# Changing a nanobody against a DUF4286 protein, residue by residue

The target, a DUF4286 domain-containing protein from Flavobacteriaceae: MIIYNITMNIDESIHIEWLEWIKEYVQQILATNLFAKVVLIKVLVDEDMSGITYSVQYYVNSKLDLEVFQNKYYADFQSIALKRFGDKMLIFSTELELIEEFKFIKSQ

The starting nanobody, numbered sequentially along its chain: EVQLVESGGGLVQTGDSLRLSCAASGSTINVYNAAWFRQAPGKQRELVARVDGDDNIQYADFAKVRFTISRDTAKQTVYLQMSSLRPEDTAVYYCAVNDGLIFYWGQGTQVTVSS

Predicted starting complex, target first:
Amino acid sequence: MIIYNITMNIDESIHIEWLEWIKEYVQQILATNLFAKVVLIKVLVDEDMSGITYSVQYYVNSKLDLEVFQNKYYADFQSIALKRFGDKMLIFSTELELIEEFKFIKSQ
Amino acid sequence: EVQLVESGGGLVQTGDSLRLSCAASGSTINVYNAAWFRQAPGKQRELVARVDGDDNIQYADFAKVRFTISRDTAKQTVYLQMSSLRPEDTAVYYCAVNDGLIFYWGQGTQVTVSS
């Protein structure tokens, strides 16, 4: 399982519009059937001069599906985001591999 | 501990060039995901340029022709080459680095462009 993590720093002036936009965009991405789920996370930091930081995590079953997303959809995402939000938003991506998910196992 | 230190700012005249540097230090940081922002007095911050680990580069419209972002990952340093400077470029310039989740910001370097 690959997690394609997109971290965004959003200026306060565009925050409400950006939240509406990203939620609509995530639904369109889920409709492609490339992803098992998408998680929208607010990064809880105290940044004196920088807007609000979010992580959008795309859970994709294989590297191949990720490459389809990157080649077919991600370039358009960046272009659309630039046109709408321009210099008010900063985007970076990171590829993560889910190694193992743990659950508490009660001792007997 | 991550530390970013900007340098290369100063007072210049319209039409001059400046090269800003941002040195990153820390045991767990690299400069693959880096950006420059600027903030003029009484204004909100604005993106100048960014570069990611795949070498995808974005410039603000005002920067597309006149400014160049680059980095030297071996030296953990980010650069902003600024040319044809104008009084409206007067601002504090900040570098930023992202580790995949957290943005780290430098203290900023003042650039002042006189007519």

The site lies mostly on the target's strands, where hydrophobic Leu90 and Phe92 sit near polar Asn5, Thr7 and Asn9. The nanobody meets it with all three CDRs and part of its framework.

Every structure and binding effect here is computed, so however believable, none is a measurement. We compare each design with the parent, the best design up to that point, and every change is made in the nanobody.

## Phe103 to Leu

We begin in CDR3, swapping Phe103 for leucine. Its ring rests against the target's Thr7, Met8, Asn9, Thr53, Leu90 and Phe92.

Predicted affinity is lower, so we keep the parent. The complex can no longer be modelled reliably. Leucine is still hydrophobic, but probably too small to cover this patch.

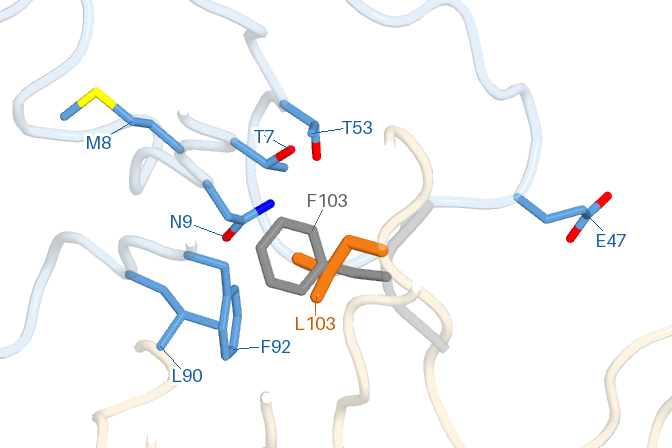
Phe103 to Leu near Thr7, Asn9, Leu90 and Phe92, with the old side chain gray, the new one orange and target residues blue. Here and below, any dashes link polar atoms that lie close in one sampled model; the discussion ignores those that don't recur across predictions.

## Ile102 to Gly

Next door, Ile102 only grazes the target's Val43 and Val45. Glycine removes its side chain.

This design has much lower predicted affinity and no dependable binding arrangement. Such faint contacts hardly explain the loss; perhaps glycine makes CDR3 too flexible.

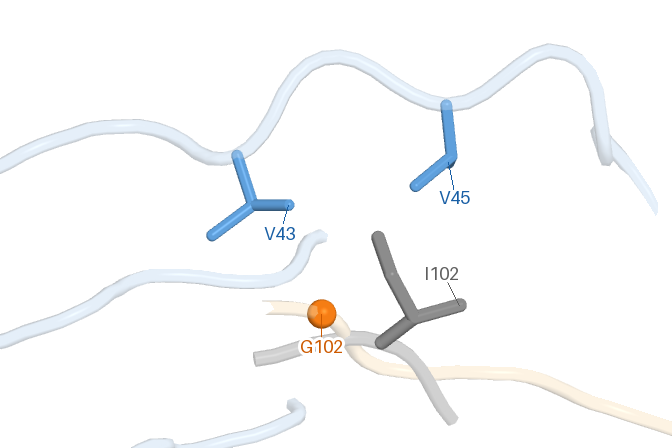
Ile102 to Gly beside the target's Val43 and Val45.

## Val51 to Ile

In CDR2, Val51, which just brushes the target's Phe92, grows by one carbon.

Predicted affinity is higher, and this becomes the parent. Isoleucine is just as peripheral, but the nanobody's Arg45 gains a salt bridge to target Asp11, and its Arg50 a hydrogen bond to the backbone of target Ile91. The benefit seems indirect, possibly through better support of CDR2.

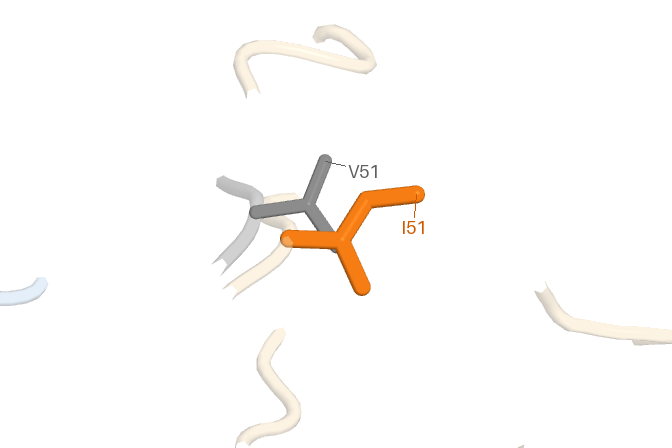
Val51 to Ile, with no target residue close enough to draw.

## Asn33 to Met and Ile51 to Gln

Asn33 in CDR1 lies against the target's Phe92, which Ile51 scarcely reaches. They become methionine and glutamine.

The pair leaves predicted affinity far lower, with no trustworthy placement on the target. Methionine may crowd Phe92, or polar glutamine may unsettle CDR2; we cannot separate the two.

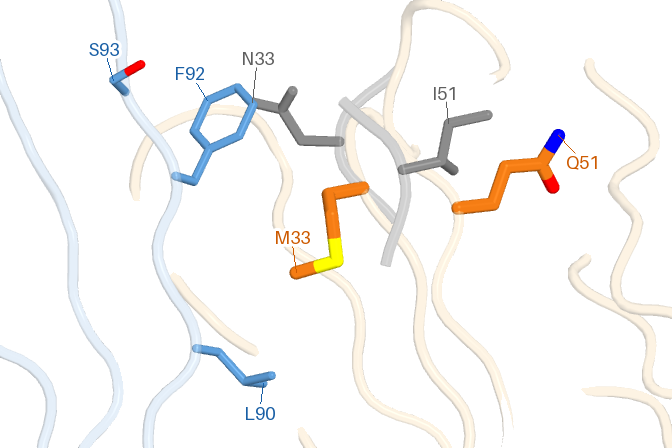
Asn33 to Met and Ile51 to Gln, with target Leu90, Phe92 and Ser93.

## Asn98 to His

Asn98 in CDR3 also leans on the target's Phe92. Here it becomes histidine.

Much lower predicted affinity follows, and the model cannot settle on a complex. A rigid ring may not fit where the small amide does.

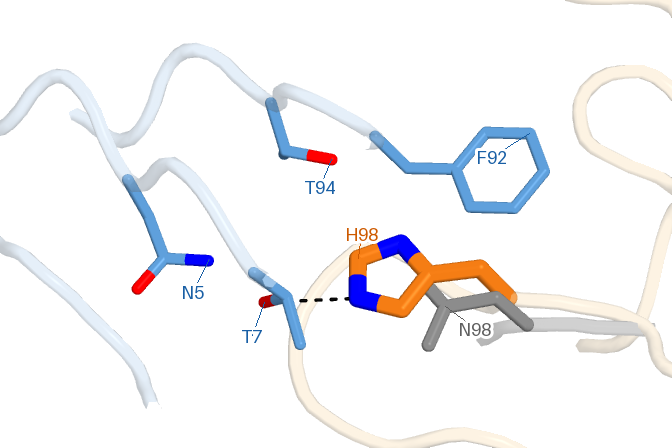
Asn98 to His among target Asn5, Thr7, Phe92 and Thr94.

## Ile51 to Val and Gly100 to Leu

Ile51, at the fringe of target Phe92, returns to valine. Gly100 in CDR3, whose backbone hydrogen-bonds to target Asn5 and Thr7, becomes leucine.

Together they give higher predicted affinity, and both carry forward. Leu100 keeps the bond to Thr7, loses the one to Asn5, and reaches target Thr94 and Leu96. Val51 remains marginal, and the nanobody's Arg45 loses its links to Asn9 and Asp11. Since valine was the weaker choice earlier, the likely source of the gain is leucine covering surface that glycine left bare.

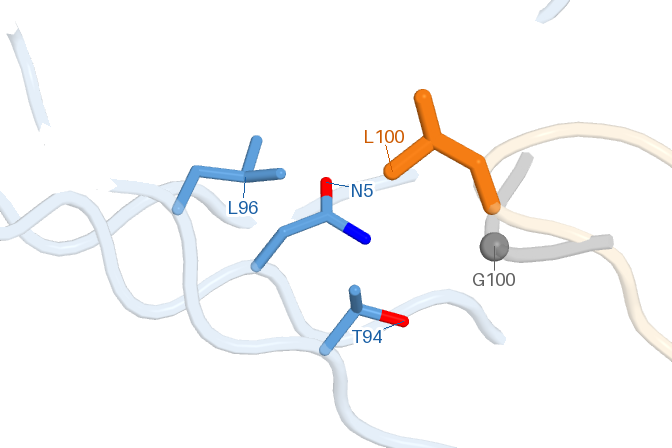
Gly100 to Leu facing target Asn5, Thr94 and Leu96.

## Asn33 to Tyr and Arg50 to Phe

Asn33 and CDR2's Arg50 both touch the target's Phe92. This design makes both aromatic.

Predicted affinity is much lower, and the binding geometry becomes uncertain. Aromatic rings often pair well, but two more may overcrowd this spot. Either change could be responsible.

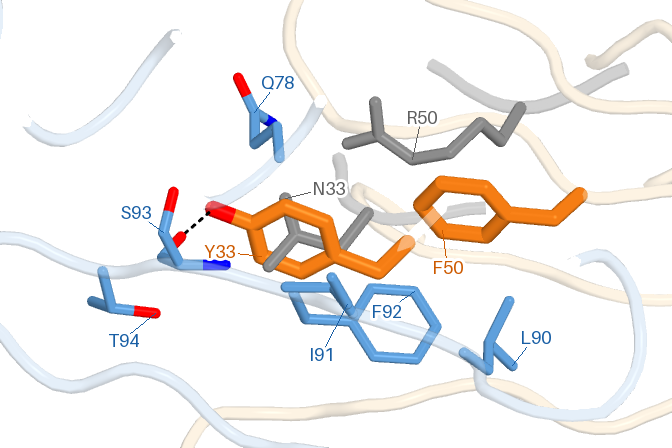
Asn33 to Tyr and Arg50 to Phe around target Leu90, Ile91 and Phe92.

## Leu101 to Asn

Leu101 in CDR3 sits against the target's Val43. Asparagine is similar in size but polar.

The prediction is for lower affinity, so leucine stays. Asn101 still meets Val43, and nanobody Asp54 gains a hydrogen bond to target Ser93. However, nanobody Ala35 loses target Leu90, and Leu100 loses target Leu96. An amide is probably a poorer partner for valine's hydrocarbon.

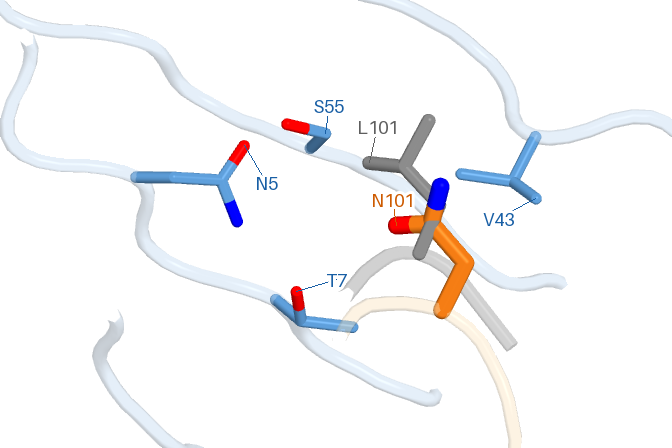
Leu101 to Asn near target Asn5, Thr7, Val43 and Ser55.

## Ala35 to Tyr and Leu101 to Tyr

Tyrosines replace Ala35 in CDR1, which touches the target's Leu90, and Leu101, the partner of target Val43.

We get far lower predicted affinity and no convincing complex. One or both rings may be too bulky, and the step up from alanine is especially large.

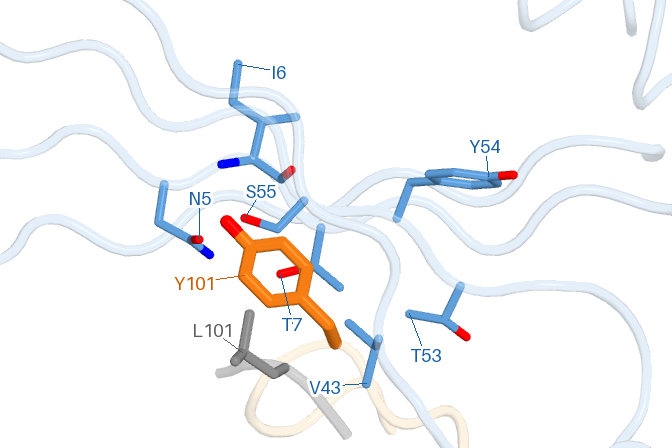
Leu101 to Tyr, laid onto the parent's pose, near target Thr7, Val43 and Ser55.

## Leu101 to Ser

Now Leu101 alone, still against target Val43, becomes small, polar serine.

Predicted affinity ends up much lower, and the nanobody has no reliable position. Serine gives up both hydrophobicity and bulk, which may be why it fares worse than asparagine.

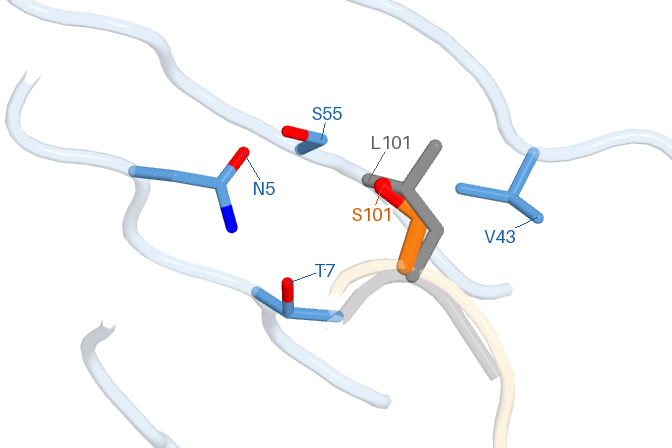
Leu101 to Ser with target Asn5, Thr7, Val43 and Ser55.

## Asn98 to Leu and Leu101 to Ile

Asn98, on target Phe92, becomes leucine, while Leu101, on target Val43, becomes its isomer isoleucine.

Here predicted affinity is far lower. Yet both contacts survive, and Leu98 adds target Thr7. Elsewhere, nanobody Arg50 gains a hydrogen bond to target Ile91, and Leu47 loses one to target Asp87. These shifts do not explain so large a drop.

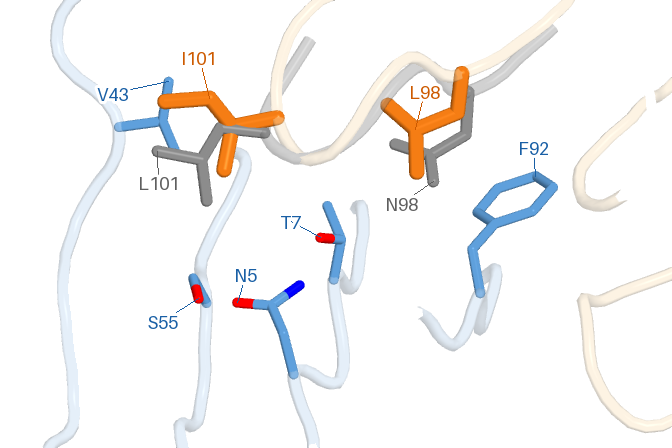
Asn98 to Leu and Leu101 to Ile, with target Thr7, Val43 and Phe92.

## Val51 to Ile and Gln58 to Asn

Both changes sit at the margins in CDR2, where Val51 skims the target's Phe92 and Gln58 its Leu82.

With higher predicted affinity, this design takes over as parent. Ile51 stays peripheral and Asn58 makes no lasting contact, but nanobody Arg45 recovers its hydrogen bond to target Asn9 and salt bridge to Asp11. That bridge also accompanied Ile51 earlier, which hints at isoleucine, though Asn58 may contribute.

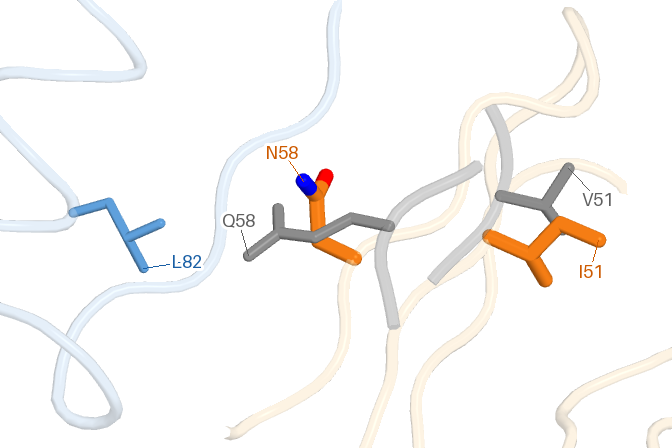
Val51 to Ile and Gln58 to Asn, with target Leu82.

## Phe103 to Gln

Phe103 now covers the target's Thr7, Asn9, Thr53, Leu90 and Phe92. Glutamine replaces it.

The result is much lower predicted affinity, without a credible model of the complex. Although some neighbors are polar, a flexible amide apparently cannot replace a broad, flat ring.

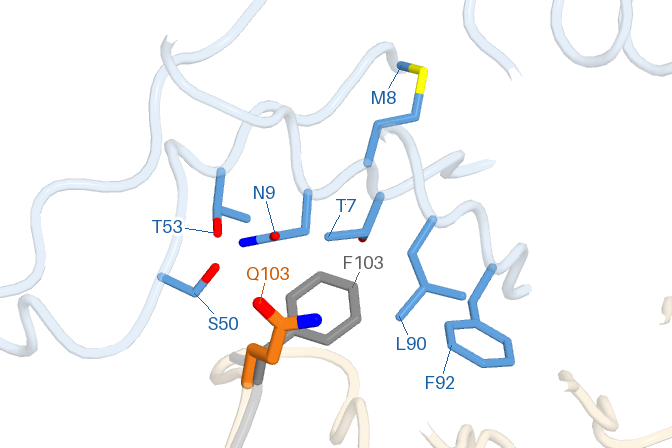
Phe103 to Gln, laid onto the parent's pose, among target Thr7, Asn9, Leu90 and Phe92.

## Leu100 to Tyr

Leu100 touches the target's Thr94 and Leu96, with its backbone bonded to Thr7. It becomes tyrosine.

Predicted affinity is higher, and we adopt the change. Tyr100 retains those contacts, lies against target Asn5, and hydrogen-bonds to target Gln57. A ring with a polar tip seems well suited to this mixed surface.

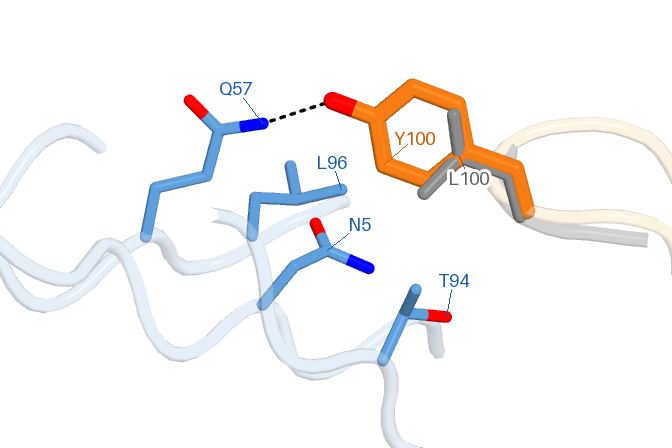
Leu100 to Tyr with target Asn5, Gln57, Thr94 and Leu96.

## Phe103 to Leu alongside Tyr100

In this new parent, Phe103 still spans target Thr7, Asn9, Thr53, Leu90 and Phe92. Again it becomes leucine.

This time predicted affinity is far lower. Leu103 holds only Asn9 and Phe92. Nanobody Asn33 gains a hydrogen bond to target Ser93, but Arg50 and Asp52 lose their hold on Phe92, and Arg45 loses its salt bridge. The ring appears to steady the wider interface.

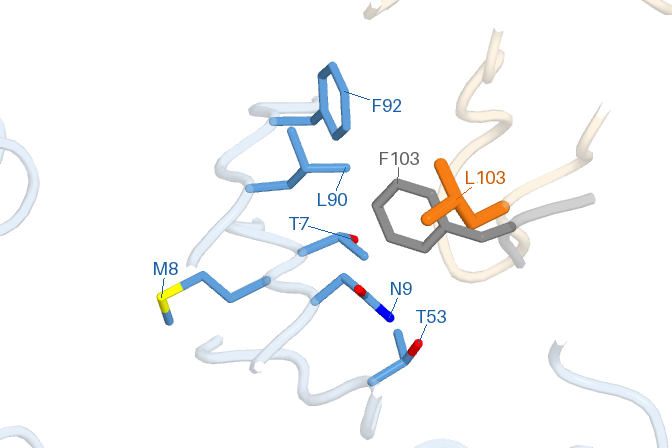
Phe103 to Leu against target Thr7, Asn9, Thr53, Leu90 and Phe92.

## Ile51 to Val and Asn98 to Leu

Ile51, which only just reaches target Phe92, becomes valine, and Asn98, in direct contact with that ring, becomes leucine.

The parent stays, because predicted affinity is much lower. Val51 remains marginal, while Leu98 touches target Thr7 and Phe92, so the contacts offer no explanation. Leu98 is shared with an earlier large loss and is therefore suspect, but it is never tested alone.

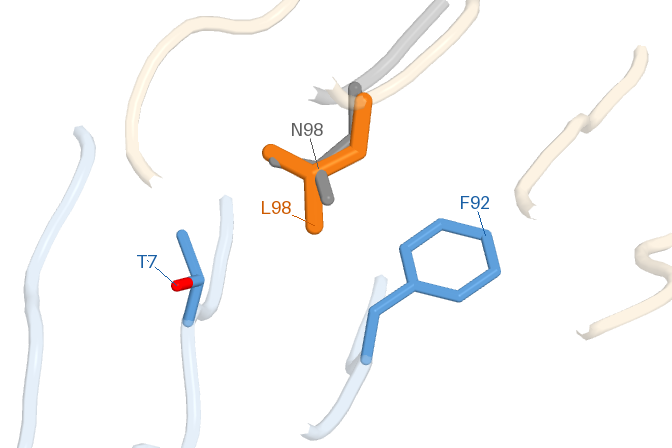
Asn98 to Leu beside target Thr7 and Phe92.

## What this target wants

The best design carries Val51 to Ile, Gln58 to Asn and Gly100 to Tyr. Its predicted affinity is far higher than the starting nanobody's, and its interface is modelled with confidence.

Its sequence: EVQLVESGGGLVQTGDSLRLSCAASGSTINVYNAAWFRQAPGKQRELVARIDGDDNINYADFAKVRFTISRDTAKQTVYLQMSSLRPEDTAVYYCAVNDYLIFYWGQGTQVTVSS

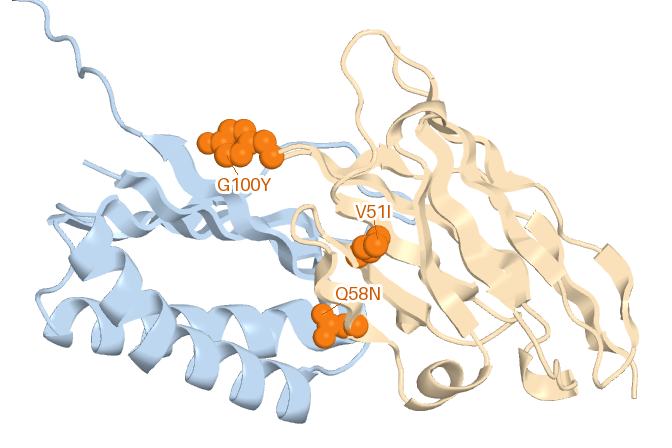
The final complex, with the target pale blue, the nanobody pale orange and the changed side chains as orange spheres.

The predictions favor an interface carried by CDR3. They prefer phenylalanine at 103, reaching target Leu90 and Phe92, and hydrophobic leucine at 101, against target Val43. At 100 they favor tyrosine, which covers target Thr94 and Leu96 and hydrogen-bonds to Gln57.

Isoleucine is preferred at 51 and 102 despite minimal contact, with Ile51 apparently helping framework Arg45 pair with target Asp11. The value of Asn58 is unresolved.

The predictions argue against smaller or polar replacements at 101 and 103, glycine at 102, and histidine or probably leucine in place of Asn98. They also suggest caution with bulkier side chains at 33 and 35 or a ring at 50, around the target's Leu90 and Phe92, although that evidence comes only from paired changes.